User: A lone valine sits among leucines and isoleucines at a site on the target, a helix-turn-helix transcriptional regulator from Clostridiaceae.

The target sequence is MQTDNKKIIGANIKKARKSKSMTQLEVAEKINISRNYLSDLENGRYAPSSEKLLLLAKCLELDVNKILKQIEM

The starting 91-residue minibinder is SKKEIKKKFKKLIKLFDKIEKSKKKLTKKQIKEIIKVFKAAIKSSKSGSKINKSLEKILKKLEKALKFGSLPPDDFGTKIALAIIAVLKNQ

Computed backbone of the complex, before any changes:
């Protein structure tokens, strides 16, 4: 992996969640994952699955174009 | 059509989730299918747009992987998913 894209994606998820004043539990329940797993995603320990990434992008209105620029190949 | 491209992208997301869970590498058949969908998406996107350029970069890597049998990096599925989501949100 040329960059730590997991940390970049996680930081964007966390920032978007906080901007919507949502708790980790609220977001995790909305997309049917554990709060601990969401915490791991936000901390960049795992990359979200493609399906969970789609759900997070819809739930949090993620700026996907910004994230894509940040992880450019 | 845009609706048909959207359906194909949702199928690709499910395919990538299966590949990621299995930790298996993309097969040539899977790479060809992804290339076909990305080419359709590029035709439907505005030429020169940021999304179009991102799709073209991914397409070039897929074609290289098909030609030389090399596998994309571990995070390649994530980049594909982000590009797909960007296209879906812009429709």
């Amino acid at each position: 992996m040329q960059t730590d894209n997991k940390k970049i994606i996680g930081a964007n998820i966390k920032k978007a969640r906080k901007s919507k004043s949502m708790t980790q539990l609220e977001v995790a329940e909305k997309i049917n994952i554990s709060r601990n797993y969401l915490s791991d995603l936000e901390n960049g320990r795992y990359a979200p699955s493609s399906e969970k990434l789609l759900l997070l992008a819809k739930c949090l209105e993620l700026d996907v174009n910004k994230i894509l620029k940040q992880i450019e190949m | 059509s845009k609706k048909e491209i959207k359906k194909k992208f949702k199928k690709l997301i499910k395919l990538f989730d299966k590949i990621e869970k299995s930790k298996k590498k993309l097969t040539k058949k899977q790479i060809k299918e992804i290339i076909k969908v990305f080419k359709a998406a590029i035709k439907s996107s505005k030429s020169g747009s940021k999304i179009n350029k991102s799709l073209e970069k991914i397409l070039k890597k897929l074609e290289k992987a098909l030609k030389f049998g090399s596998l994309p990096p571990d995070d390649f599925g994530t980049k594909i998913a982000l590009a797909i989501i960007a296209v879906l949100k812009n429709q």

What are we comparing?

Reply: Each step makes swaps in the template, the best binder so far. All structures and changes in binding are predictions, not measurements. The first template has no reliable bound pose.

User: Evaluate Phe16Leu in helix 1, Lys61Leu in helix 3 and Leu82Glu in helix 4 together.

Reply: Predicted affinity decreases. Neither design docks convincingly, so no swap can be singled out.

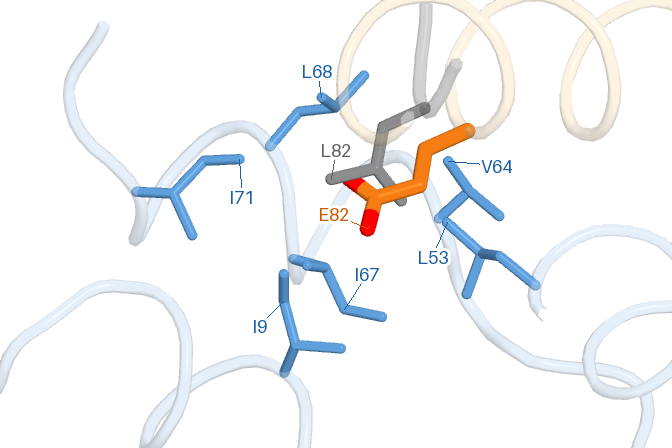
Leu82Glu, with the old side chain gray, the new one orange, and target residues including Leu53, Val64 and Leu68 blue. Each close-up shows one of several predicted models, with close polar atoms joined by dashes; the text counts only contacts that most of the models share.

User: Is Phe16Tyr better, worse or the same?

Reply: Worse, as modelled. The ring gains a hydroxyl, but there is no dependable pose to explain the loss.

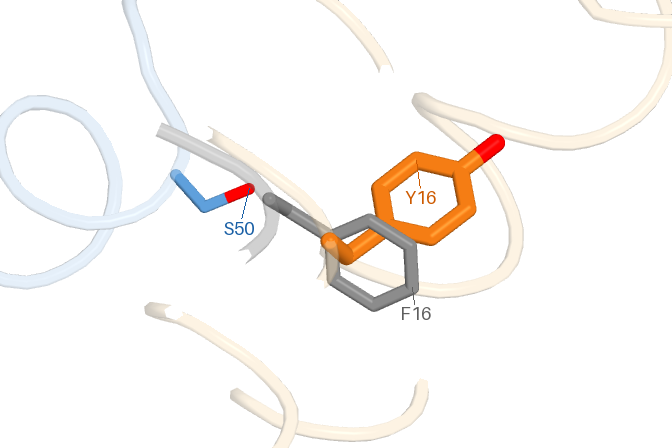
Phe16Tyr beside target Ser50.

User: Is Glu20Asp, in helix 1, beneficial, detrimental or neutral?

Reply: About neutral in the prediction. The acid shortens, and the pose remains uncertain.

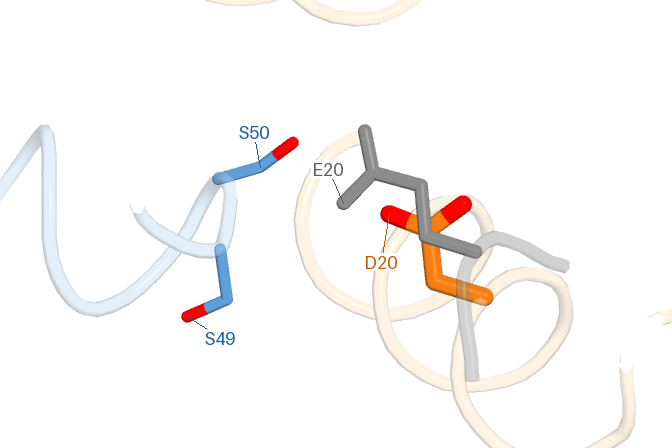
Glu20Asp with target Ser49 and Ser50.

User: How does Lys57Leu, in helix 3, affect the bound state?

Reply: Its computed stability is essentially unaltered. Trading charge for a hydrophobic group does not settle the pose.

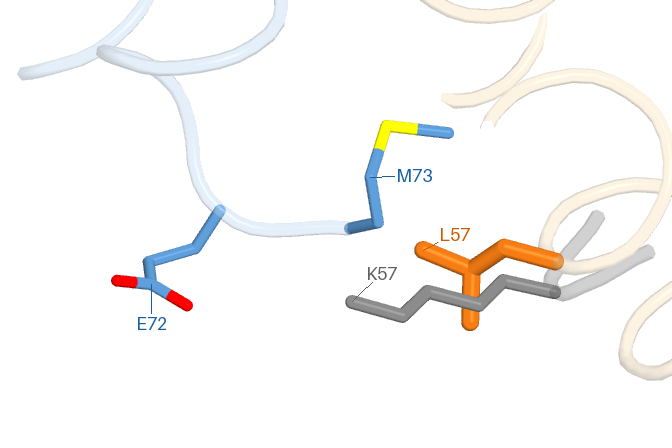
Lys57Leu with target Glu72 and Met73.

User: If I introduce Ser54Ala, also in helix 3, does binding go down?

Reply: No, predicted binding holds roughly steady. Alanine favors helices, but the docking stays unresolved, and we keep the starting design.

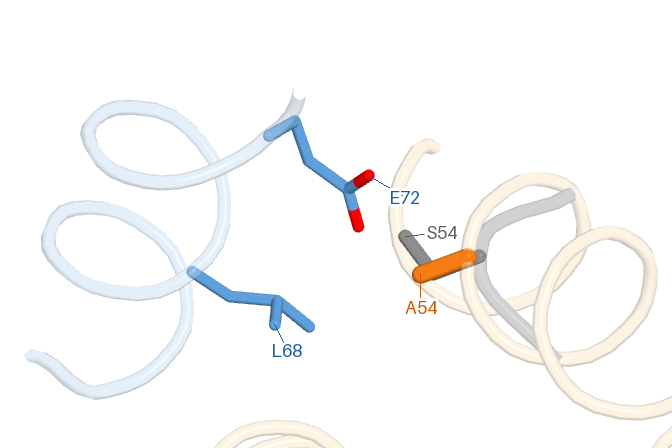
Ser54Ala with target Leu68 and Glu72.

User: Evaluate Lys50Glu, Ile51Lys and Ser54Asn, all in helix 3.

Reply: Predicted affinity increases, and this becomes the template. A credible pose appears, with the amide of binder Asn54 hydrogen-bonding to target Asn65 and its side chain resting against target Leu68 and Met73. Binder Glu50 and Lys51 make no lasting target contact, though any of the three swaps could contribute.

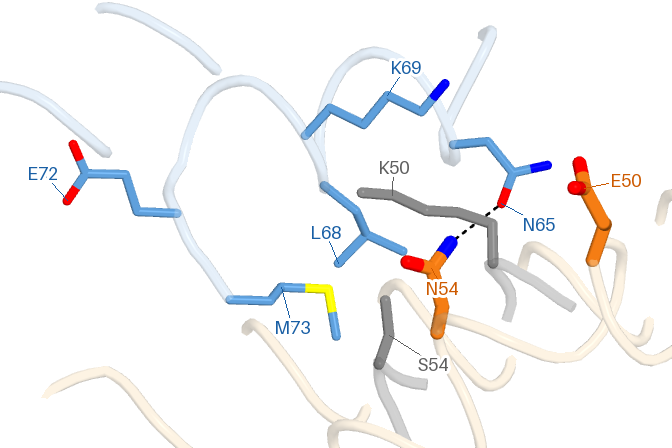
Ser54Asn and Lys50Glu with target Asn65, Leu68, Lys69, Glu72 and Met73.

User: How does Ala86Leu, in helix 4, compare?

Reply: Far worse in the prediction. The alanine just brushes target Val64 and Asn65, and with leucine the reliable pose disappears. The larger side chain probably hinders the helix's close approach.

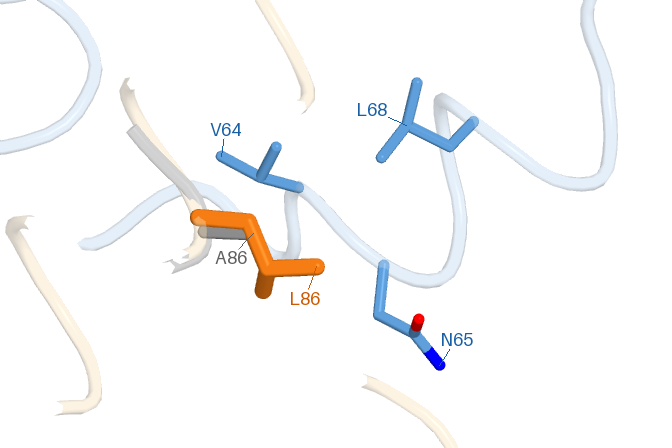
Ala86Leu with target Val64, Asn65 and Leu68.

User: Which label fits Phe16Ile?

Reply: Strongly beneficial, as computed, so it joins the template. Both side chains only graze target Ser50, but nearby contacts shift. Binder Ile13 now packs against target Glu51. Binder Asp17 trades its packing on that glutamate for target Ser49 and hydrogen-bonds to target Ser50, while binder Glu20 loses its bonds to that serine. Isoleucine's compact, branched shape may seat helix 1 differently.

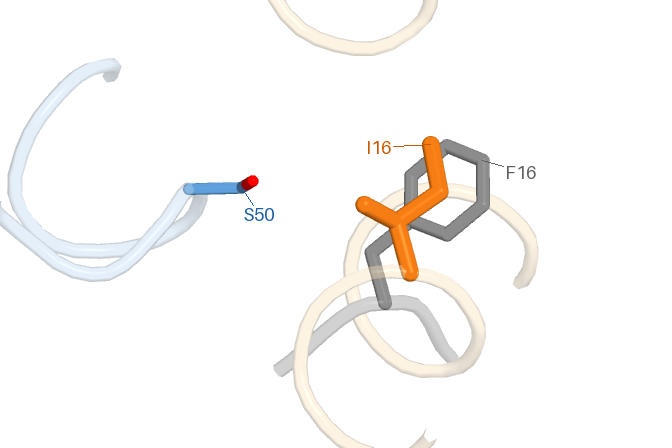
Phe16Ile beside target Ser50.

User: What do Lys10Arg, in helix 1, and Ala86Leu do to the bound state?

Reply: It is predicted to be greatly destabilised, with no trustworthy pose left. Binder Lys10 has no regular target partner, whereas Ala86 sits against target Val64. Leucine is the likelier cause, given its effect alone.

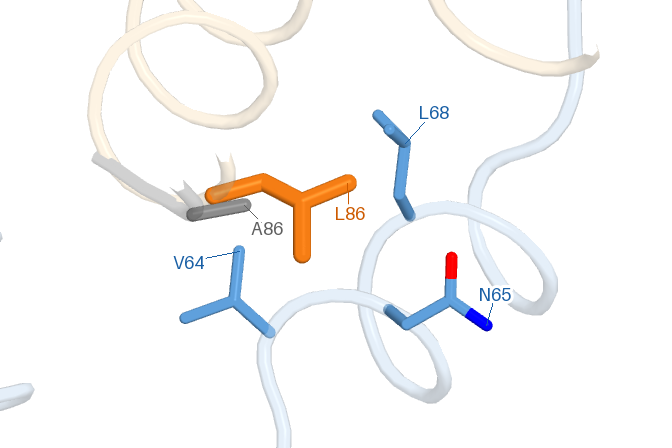
Ala86Leu with target Val64, Asn65 and Leu68.

User: With Leu12Ile in helix 1 and Ile58Met in helix 3, does binding drop?

Reply: No, predicted binding rises, and both are carried forward. Binder position 12 has no persistent target contact either way, and Met58 gives up the isoleucine's packing on target Met73. These contacts do not explain the gain.

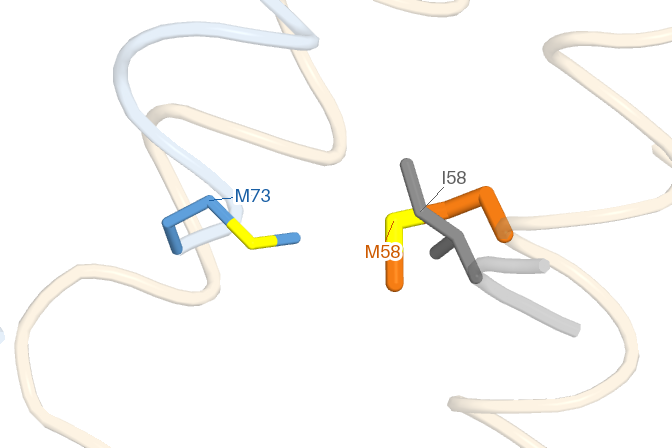
Ile58Met beside target Met73.

User: Evaluate Ile16Leu with Lys61Asp.

Reply: Computed affinity decreases. Binder Lys61 forms a salt bridge with target Glu72, and aspartate puts a like charge there instead. Leu16 still grazes target Ser50, but the hydrogen bond to that serine passes from binder Asp17 back to Glu20. Either swap could be costly.

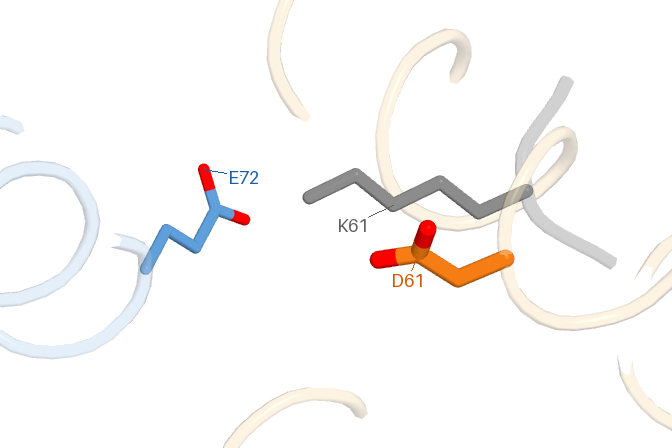
Lys61Asp beside target Glu72.

User: Is Leu82Tyr better or worse than the template?

Reply: Far worse, as modelled. The leucine nestles among target Leu53, Val64, Ile67 and Leu68. Tyrosine reaches target Ile9 and Ile71 but leaves Leu68. Binder Lys79 also loses target Ile71, and binder Lys10 nears the like charge of target Lys58. This hydrophobic patch seems poorly suited to a larger, polar-tipped side chain.

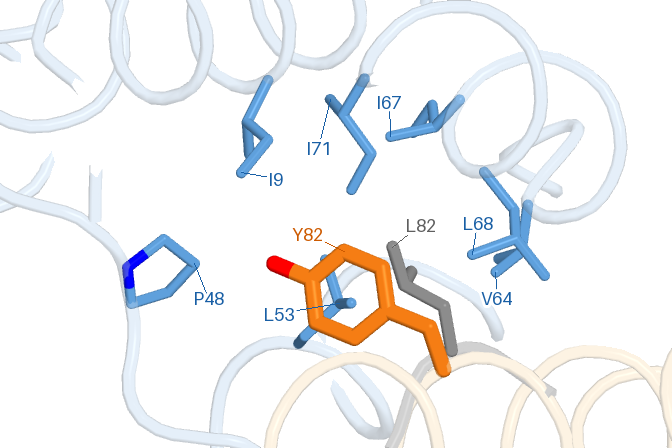
Leu82Tyr with target Ile9, Leu53, Val64, Ile67, Leu68 and Ile71.

User: Choose a label for Asp75Tyr with Leu88Phe, both in helix 4.

Reply: Strongly detrimental in the prediction. Binder position 75 moves from target Gln2 to Asn5, Lys6 and Ala47. Phe88 only skims target Leu54, where leucine packs, and binder Lys89 loses its packing on target Ala57 and Val64. The rings may displace the helix, though their effects cannot be separated.

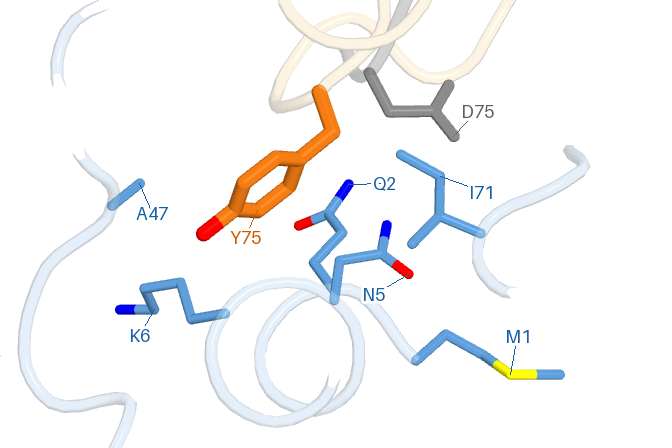
Asp75Tyr with target Gln2, Asn5, Lys6 and Ala47.

User: How would you characterise the bound state with Gln30Glu in helix 2, Lys61Leu and Ala86Leu?

Reply: Greatly destabilised, as computed. Binder position 30 makes no steady target contact either way. Leu61 forfeits the salt bridge to target Glu72, and Leu86 lies on target Asn65 and Leu68 instead of Val64. Binder Leu88 loses target Leu54, and a new salt bridge from binder Glu50 to target Lys69 evidently does not compensate.

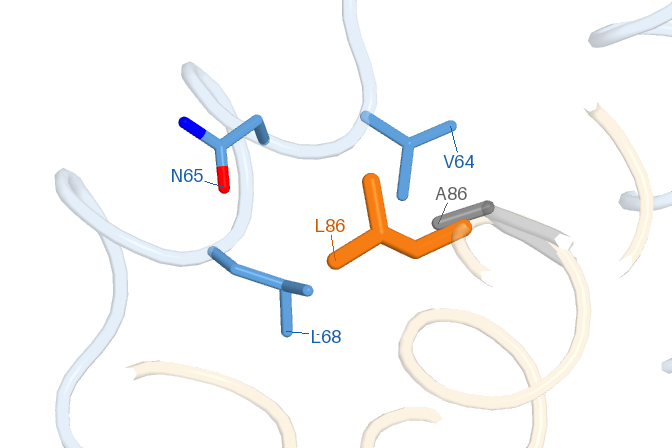
Ala86Leu with target Val64, Asn65 and Leu68.

User: If I introduce Ile85Trp and Lys89Ile in helix 4, does binding go down?

Reply: Yes, predicted binding drops sharply, and the pose becomes unreliable. In the template, Ile85 packs against target Leu53 and Leu54, while Lys89 lies along target Ala57 and Val64 and hydrogen-bonds to the target's Leu62 backbone. Tryptophan may be too bulky, and isoleucine's side chain cannot donate that bond.

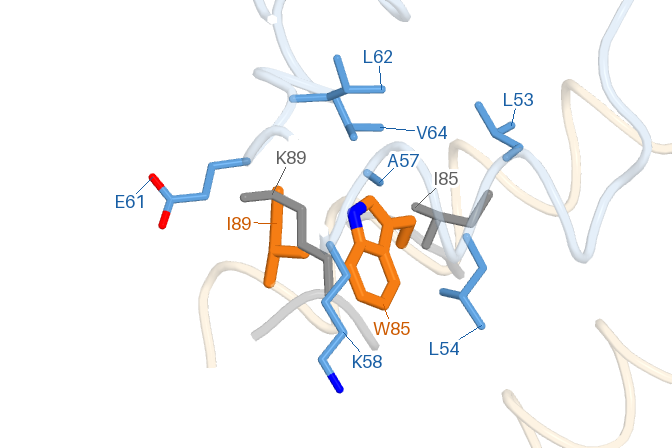
Ile85Trp and Lys89Ile with target Leu53, Leu54, Ala57, Leu62 and Val64.

User: Evaluate Lys61Leu, Ala86Leu and Gln91Asn, at the binder's tail.

Reply: Predicted affinity decreases, so the template stands. The bridge to target Glu72 goes, Leu86 trades target Val64 for Asn65, and Asn91 loses glutamine's light touch on target Lys58. Binder Leu88 and Lys89 also lose packing, again suggesting a displaced helix 4.

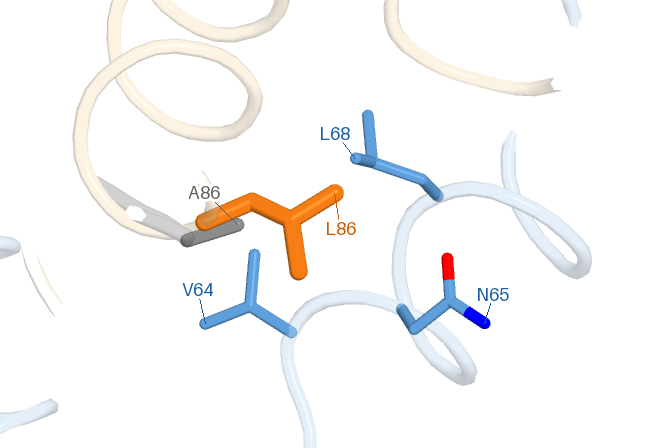
Ala86Leu with target Val64, Asn65 and Leu68.

User: Which design is best overall?

Reply: The one with Leu12Ile, Phe16Ile, Lys50Glu, Ile51Lys, Ser54Asn and Ile58Met. It has a confidently modelled interface and is predicted to bind far better than the start.

Its sequence is SKKEIKKKFKKIIKLIDKIEKSKKKLTKKQIKEIIKVFKAAIKSSKSGSEKNKNLEKMLKKLEKALKFGSLPPDDFGTKIALAIIAVLKNQ

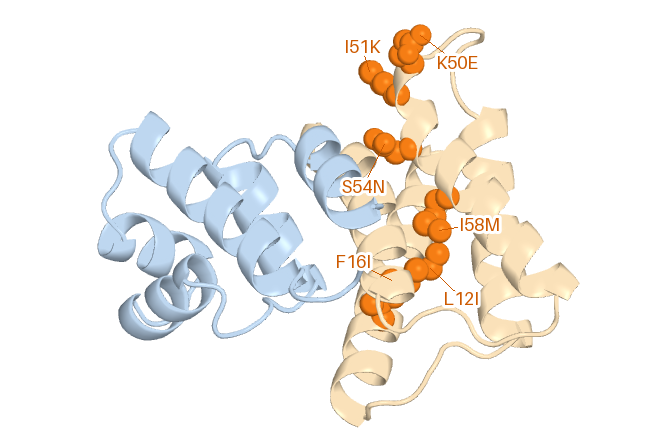
The final complex, with the target pale blue, the binder pale orange and the changed side chains as orange spheres.

User: What does this target want from a binder?

Reply: The predictions favor an aliphatic face on binder helix 4, with Leu82, Ile85 and Leu88 covering target Leu53, Leu54, Val64, Ile67 and Leu68. Small Ala86 fits against target Val64, and long Lys89 reaches the target's Leu62 backbone.

Around that core, they favor isoleucine at binder position 16, with Ile13 and Asp17 meeting the target's Ser49 to Glu51 stretch. On helix 3, binder Asn54 pairs with target Asn65 and binder Lys61 with target Glu72, although neither pairing is tested alone.

They disfavor leucine at binder position 86 and aromatic rings at 16 and 82. With less certainty, since those swaps come in groups, they also disfavor rings at 75, 85 and 88, and losing the lysines at 61 and 89.